# Reshaping a minibinder for a copper-responsive repressor

The target was a repressor of copper utilisation proteins from Bacillota, or possibly one domain of it. The site lay along its C-terminal helices, where hydrophobic side chains were bordered by charged ones.

Target sequence: METARKKRWQDEQTVKQLVARLNRIEGQVRGIKRMIEEDAYCDDVLNQISSIQSALNGVAKLLLEKHMKSCVKDQLLDGDEQVIDEVLKTIFKMIR

The starting design was a minibinder of 89 residues with three helices: SSDEALERAMEKLKRLENENPAGPNDELDPESLEKRINARKEALDILRKLAAELAGEASEENKRRLDASFRRQDETIRKLEEALRRKRQ

Computed backbone of the complex, before any changes:
Amino acid sequence: METARKKRWQDEQTVKQLVARLNRIEGQVRGIKRMIEEDAYCDDVLNQISSIQSALNGVAKLLLEKHMKSCVKDQLLDGDEQVIDEVLKTIFKMIR
Amino acid sequence: SSDEALERAMEKLKRLENENPAGPNDELDPESLEKRINARKEALDILRKLAAELAGEASEENKRRLDASFRRQDETIRKLEEALRRKRQ
């Protein structure tokens, strides 16, 4: 029996959360396209762009947060004698 | 659960990030070095509690390596505290 190769993303909850946010952003992008095609006021288009930028920042923060949580847990369960130093560097971004 | 413990620990550690001064240890004034020492102590306490919550998932060899790693950090803190005392003399 051949073992399946693991993908980088093992957390189904994280994938669902990210995809849901990206689906909403996709709709917002389509909305901007319609506004431009319909000659909407510049301020309205810019406000919608600003909203999309905030939504993408939220996606990036979620991605980073879940990645850091996974890395910290894996290191605590399987790390070497330097693991606590490595975890502190990750969390506090400390200089060596 | 271990997932809940991890989430609580990460939230607390992120708050500590805002309190940690920037820069190398030897360039910090005594007040900033003291804040860094206290933040590191609190972070180690949080990580020890998290490791205890995860103990059921860890091998005995991993537990020994983790314990050794915590002891190394305790030594680092003692050296930082000694350095702080020297700056205040």

All structures and effects described here came from computer modelling, so they are plausible predictions that have not been checked by experiment. Each variant was made from the best design so far, called the baseline, and compared with it. Substitutions were always in the binder, and the target's residues are marked as such.

## 1. L47F and L54Q

On binder helix 2, L47 lay against target V87 and L88, and L54 against target K73 and L76. Predicted affinity fell with L47F and L54Q. The variant could not be placed reliably on the target. The phenylalanine may have crowded its neighbours, or the polar glutamine may have spoiled a hydrophobic contact.

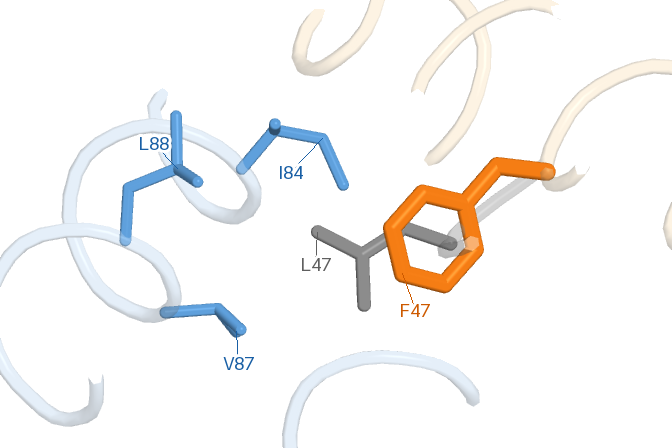
L47F laid onto the earlier pose near target I84, V87 and L88, with the old side chain gray, the new one orange and target residues blue. Here and below, any dashes link polar atoms that lie close in one sampled model; a bond that most other predictions lack is treated as absent in the text.

## 2. A22K, R65K and T76E

R65 on helix 3 touched target D80 and E81, while loop residue A22 and helix 3 residue T76 had no lasting partners. Together, A22K, R65K and T76E left predicted binding about the same, and the baseline stayed. K65 preserved the positive charge and the same acidic neighbours, and K22 and E76 remained unengaged.

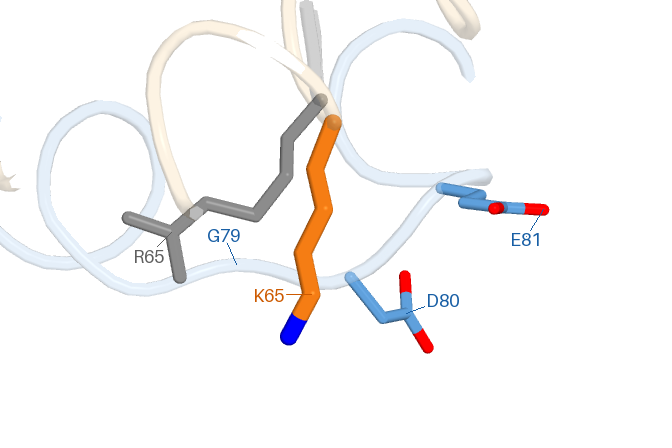
R65K beside target G79, D80 and E81.

## 3. E17F and T76E

E17 on helix 1 rested against target F92, and T76 lay outside the interface. E17F with T76E was predicted to boost binding, and both entered the baseline. The binder shifted, with F17 settling among target K61, L64, I91, M94 and I95. E76 still had no steady partner and had already appeared in a neutral variant, so the likelier cause was the aromatic ring, which is much easier than a carboxylate to bury in a mostly hydrophobic patch.

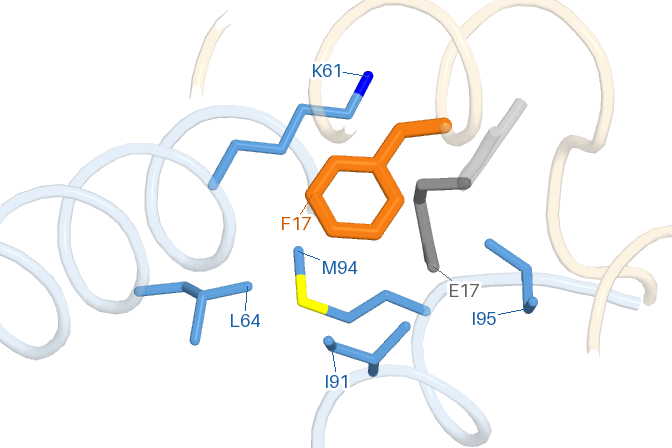
E17F among target K61, L64, I91, M94 and I95, with the old binder laid onto the new pose.

## 4. R36K, L54F and L66D

On helix 2, R36 contacted target R96, and L54 met target L76 and L77. L66 on helix 3 touched target L76 and G79. The combination of R36K, L54F and L66D was predicted to diminish binding. K36 and F54 kept their partners, but D66 lay against target I84 instead. Putting a charge on this nonpolar surface was a plausible cost.

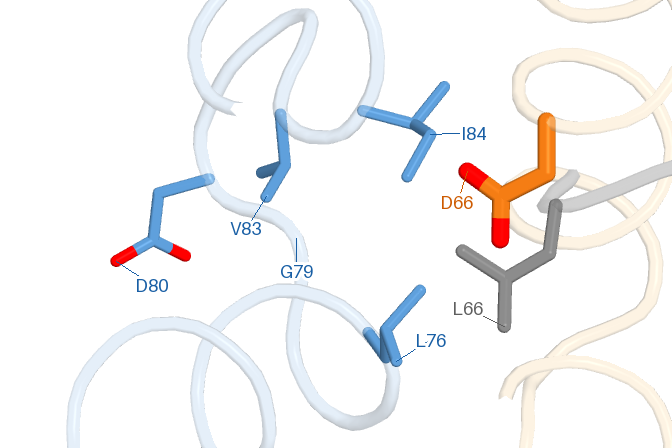
L66D near target L76, G79 and I84.

## 5. L16F, F17I and N20S

L16 touched target I95, F17 filled its hydrophobic patch, and loop residue N20 met target I95 and R96, sharing a backbone hydrogen bond with the latter. With L16F, F17I and N20S, predicted affinity fell sharply. No dependable binding arrangement emerged. The smaller, branched isoleucine may have failed to replace the ring, although the other substitutions could have contributed.

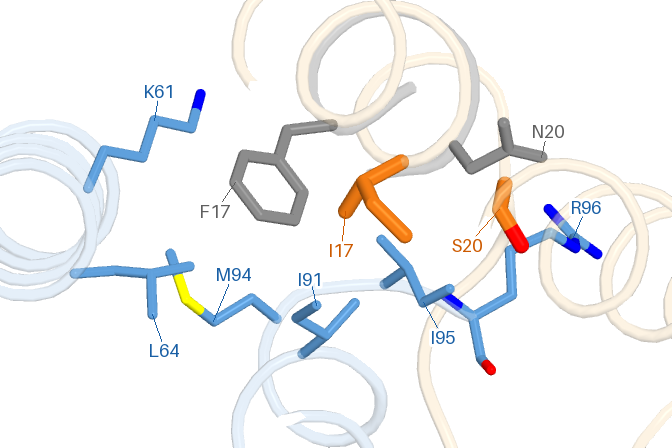
F17I and N20S laid onto the earlier pose near target L64, I91, M94, I95 and R96.

## 6. F17R and L47K

F17R replaced the ring beside target L64 and I91, while L47K replaced the leucine against target V87 and L88. A large loss of binding was predicted, and the binder's position became uncertain. Both substitutions brought positive charge to hydrophobic surfaces, where shedding water would probably be costly.

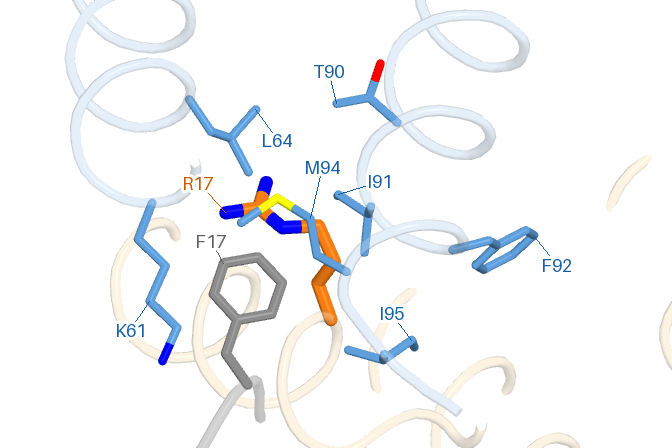
F17R laid onto the earlier pose near target K61, L64, I91, M94 and I95.

## 7. N20G, R65A and Q73G

N20 bonded to the backbone of target R96, and R65 touched target G79 and E81. Further along helix 3, Q73 hydrogen-bonded to target D85 and met target L88. Predicted affinity held roughly steady after N20G, R65A and Q73G, which were not kept. A65 retained its neighbours, while the glycines only grazed the target. These side chains seemed dispensable, though a new backbone bond from binder N18 to target M94 may have compensated.

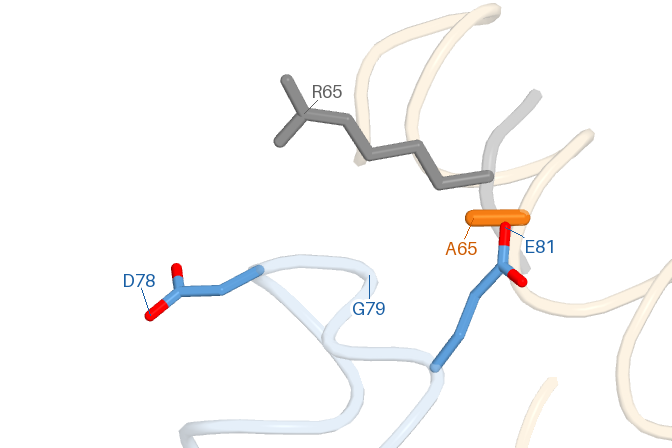
R65A beside target D78, G79 and E81.

## 8. L6D and Q73H

L6 on helix 1 nestled against target M68, K69 and K73, while binder Q73 engaged target D85 and L88. L6D with Q73H was predicted to diminish binding greatly, leaving no trustworthy model of the complex. Since binder position 73 had tolerated glycine, suspicion fell on D6. Leucine can cover methionine and the hydrocarbon stems of lysines, a job poorly suited to a short, charged aspartate.

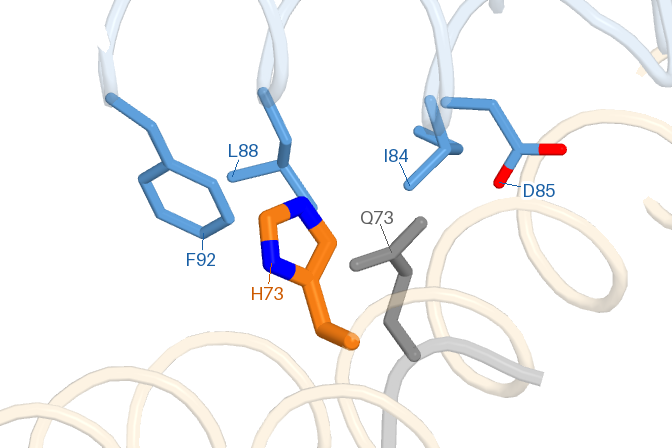
Q73H laid onto the earlier pose near target I84, D85, L88 and F92.

## 9. M10G, N20L and L44F

M10 on helix 1 lay against target E65 and M68, N20 met target I95 and R96, and L44 on helix 2 brushed target L88. Predicted affinity fell steeply with M10G, N20L and L44F. Without a reliable complex, contacts could not explain why. Glycine does, however, remove a side chain's packing surface and tends to destabilise helices.

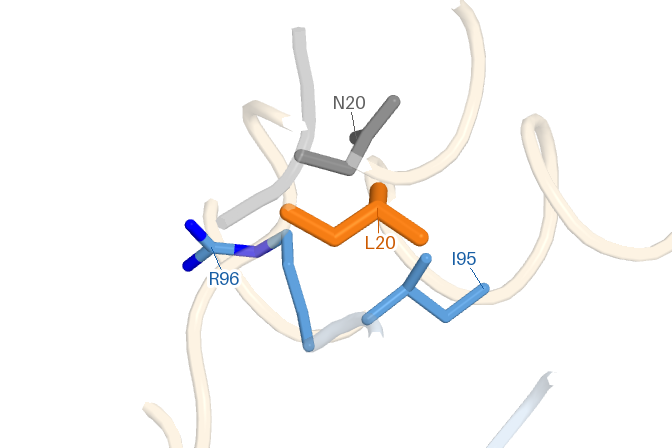
N20L laid onto the earlier pose beside target I95 and R96.

## 10. L6I, E7D and Q73K

L6 contacted target M68, K69 and K73, E7 formed a salt bridge with target K69, and Q73 hydrogen-bonded to target D85. Predicted affinity rose with L6I, E7D and Q73K, making this the new baseline. I6 preserved the packing, and D7 kept the bridge despite lying near the similarly charged target E65. Binder K73 formed a salt bridge with target D85 while still touching target L88. That charge pairing may have helped, but it was not tested alone.

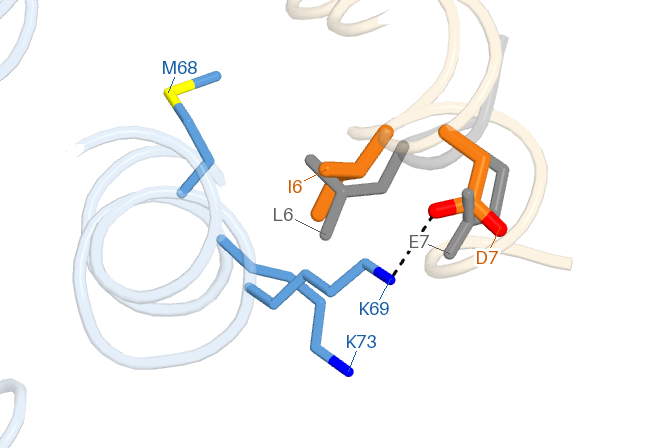
L6I and E7D beside target M68, K69 and K73.

## 11. N20S, N62I and R65K

N20, N62 and R65 all hydrogen-bonded to the target's backbone: N20 at target R96, N62 at target L77 and D78, and R65 at target G79. N20S, N62I and R65K made little difference to predicted binding, so the baseline stood. Those bonds disappeared, but I62 still lay against target D78 and G79, and binder N18 gained bonds to the target's tail. Losses and gains may have balanced.

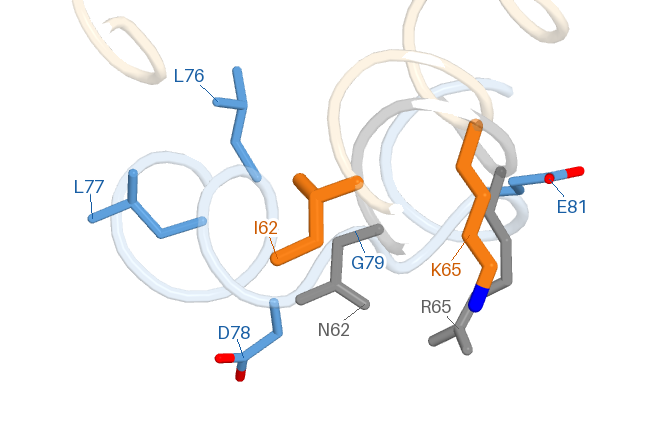
N62I and R65K near target L77, D78, G79 and E81.

## 12. A43M, L50W and L66S

On helix 2, A43 skimmed target L88, I91 and F92, and L50 just reached target M68 and L76. L66 sat against target L76, G79 and I84. A43M, L50W and L66S were predicted to diminish binding severely. M43 and W50 made fuller contact, but S66 nearly let go, and binder I6, L13 and K14 lost interactions. Extra bulk may have displaced helix 1 while serine weakened the hold of helix 3.

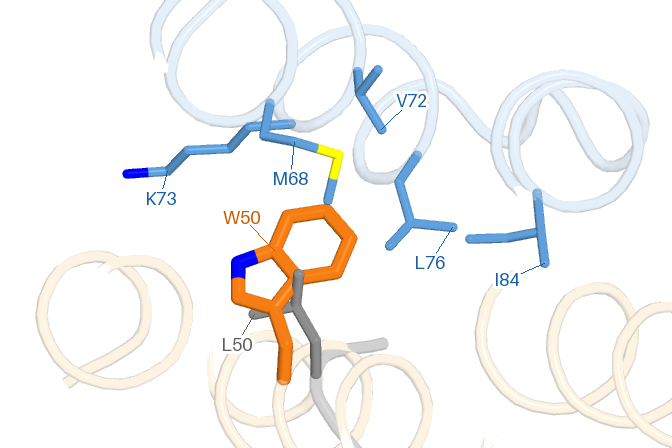
L50W among target M68, V72, K73, L76 and I84.

## 13. R36L, L47W and L54F

R36 touched target R96, L47 met target V87, L88 and I91, and L54 lay on target L76. After R36L, L47W and L54F, predicted affinity fell far below the baseline. W47 additionally reached target M68 and V72, but L36 largely disengaged, and binder D3 and K14 lost their salt bridges to target K73 and E65, respectively. Again, a bulkier helix 2 seemed to gain contact at the expense of helix 1.

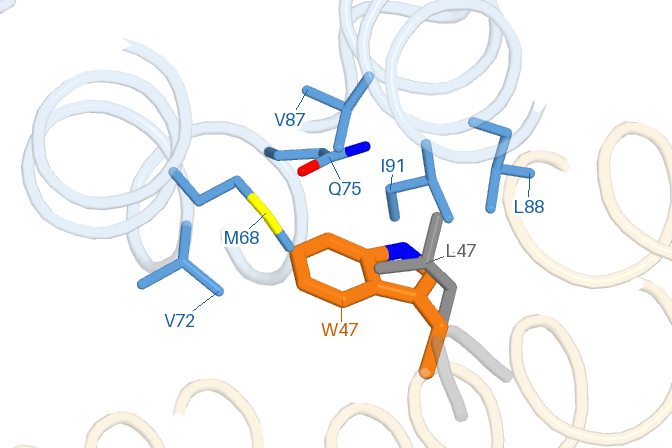
L47W among target M68, V72, V87, L88 and I91.

## 14. D3E, F17L and P21I

D3 paired with target K73, F17 occupied its patch, and loop residue P21 grazed target I95 and R96. Predicted affinity fell with D3E, F17L and P21I. E3 lost the salt bridge, and L17 kept target K61, M94 and I95 but no longer reached target L64 or I91. Leucine was apparently too small to span the patch, though the lost bridge could also have mattered.

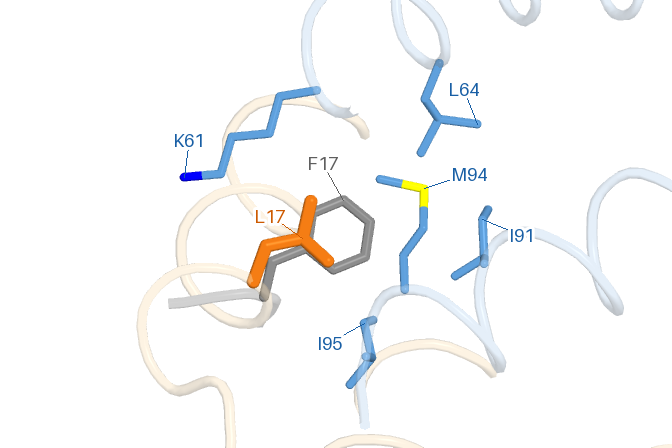
F17L near target K61, L64, I91, M94 and I95.

## 15. N18E, R36I and A39L

N18 on helix 1 hydrogen-bonded to target K61, R36 contacted target R96, and A39 brushed target I95 and R96. The set N18E, R36I and A39L was predicted to diminish binding strongly, and no convincing complex formed. Glutamate could in principle pair with lysine, so the fault may have lain with its length or with the new hydrophobic groups near the target's charged end.

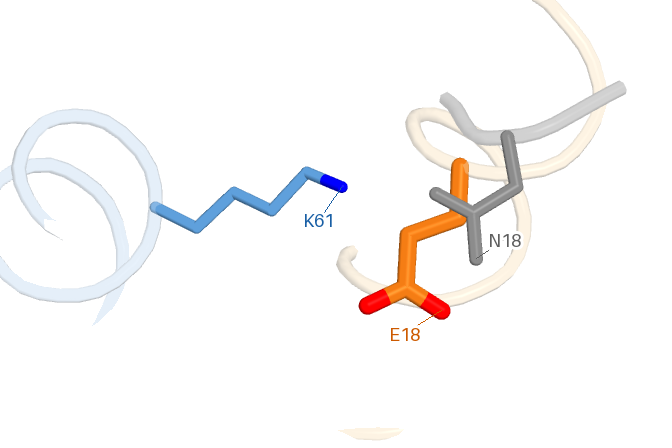
N18E laid onto the earlier pose beside target K61.

## 16. N20T, R40E and A51V

N20 bonded to target R96, while on helix 2 R40 rested on target F92 and A51 lightly met target L76. N20T, R40E and A51V brought a large fall in predicted affinity. E40 kept its partner and V51 made firmer contact, but T20 disengaged and binder K35 lost touch with target R96. The charge reversal or the branched threonine may have disturbed the fit around the target's tail.

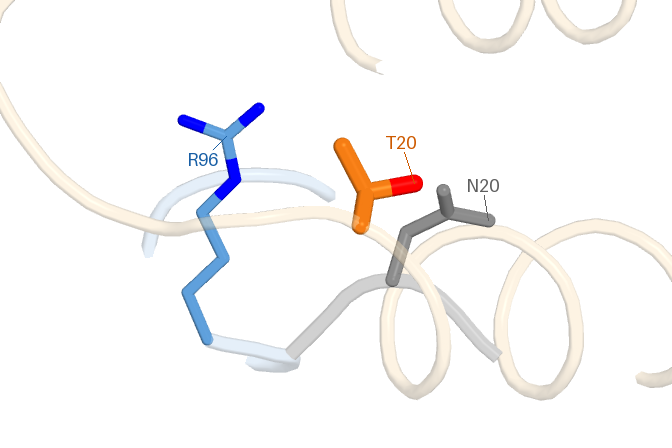
N20T near target R96, with the old binder laid onto the new pose.

## 17. F17L and R36Y

F17 contacted target K61, L64, I91, M94 and I95, and R36 lay along target R96. Predicted binding dropped heavily with F17L and R36Y. L17 again missed target L64 and I91, Y36 moved to target F92, and binder N20 lost its hold on target R96. An underfilled patch and a loosened tail probably both contributed.

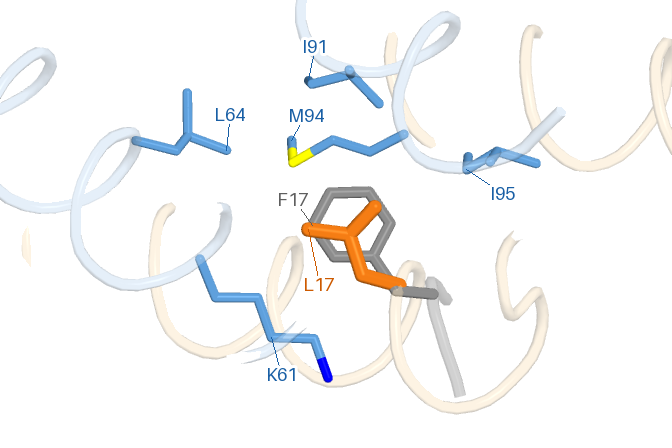
F17L beside target K61, L64, I91, M94 and I95.

## 18. N18D, N62I and L66I

N18 hydrogen-bonded to target K61, N62 bonded to the backbone of target L77 and D78, and L66 touched target L76, G79 and I84. N18D, N62I and L66I were predicted to boost binding and were carried forward. D18 formed a salt bridge with target K61, I62 lay against target L77 and D78, and I66 retained target L76 and I84. N62I had appeared in a neutral variant, which hinted at the new bridge or the fit of I66, but neither was isolated.

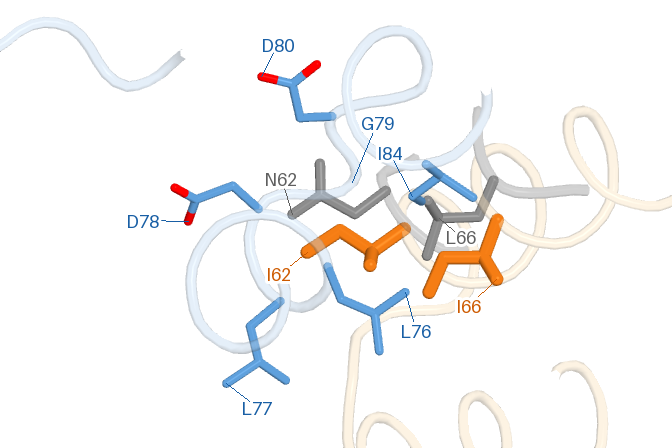
N62I and L66I near target L76, L77, D78 and I84.

## The final design and what the target favored

Variant 18 was the best overall, with predicted affinity far above the start. It carried L6I, E7D, E17F, N18D, N62I, L66I, Q73K and T76E.

Final sequence: SSDEAIDRAMEKLKRLFDENPAGPNDELDPESLEKRINARKEALDILRKLAAELAGEASEEIKRRIDASFRRKDEEIRKLEEALRRKRQ

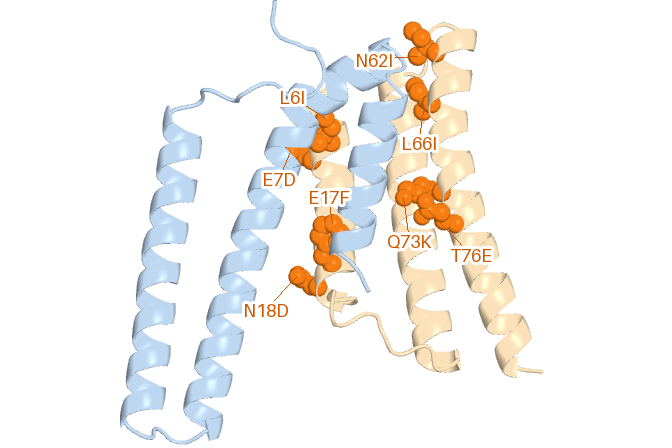
The final complex, with the target pale blue, the binder pale orange and side chains that differ from the start as orange spheres.

The predictions favored a closely fitted hydrophobic centre. Phenylalanine at binder position 17 spanned target L64, I91, M94 and I95. Medium-sized nonpolar side chains suited position 6 against target M68, position 10 against target L64, position 47 against target L88 and I91, and positions 54 and 66 around target L76.

Around that centre, the favored design matched charges: binder D3, D7 and D18 paired with target lysines, and binder K14 and R72 with target acids. Binder K73 ended against target L88 and F92, without its earlier bridge. Binder R36 and R40 stayed by the target's tail, while positions 62 and 65 were more forgiving.

The predictions argued against replacing binder F17 or R36, adding aromatic bulk at 47, 50 or 54, placing glycine at 10, and putting charged or small polar groups at 6, 47 or 66. Because substitutions always came in groups, these preferences were inferences from patterns across the variants.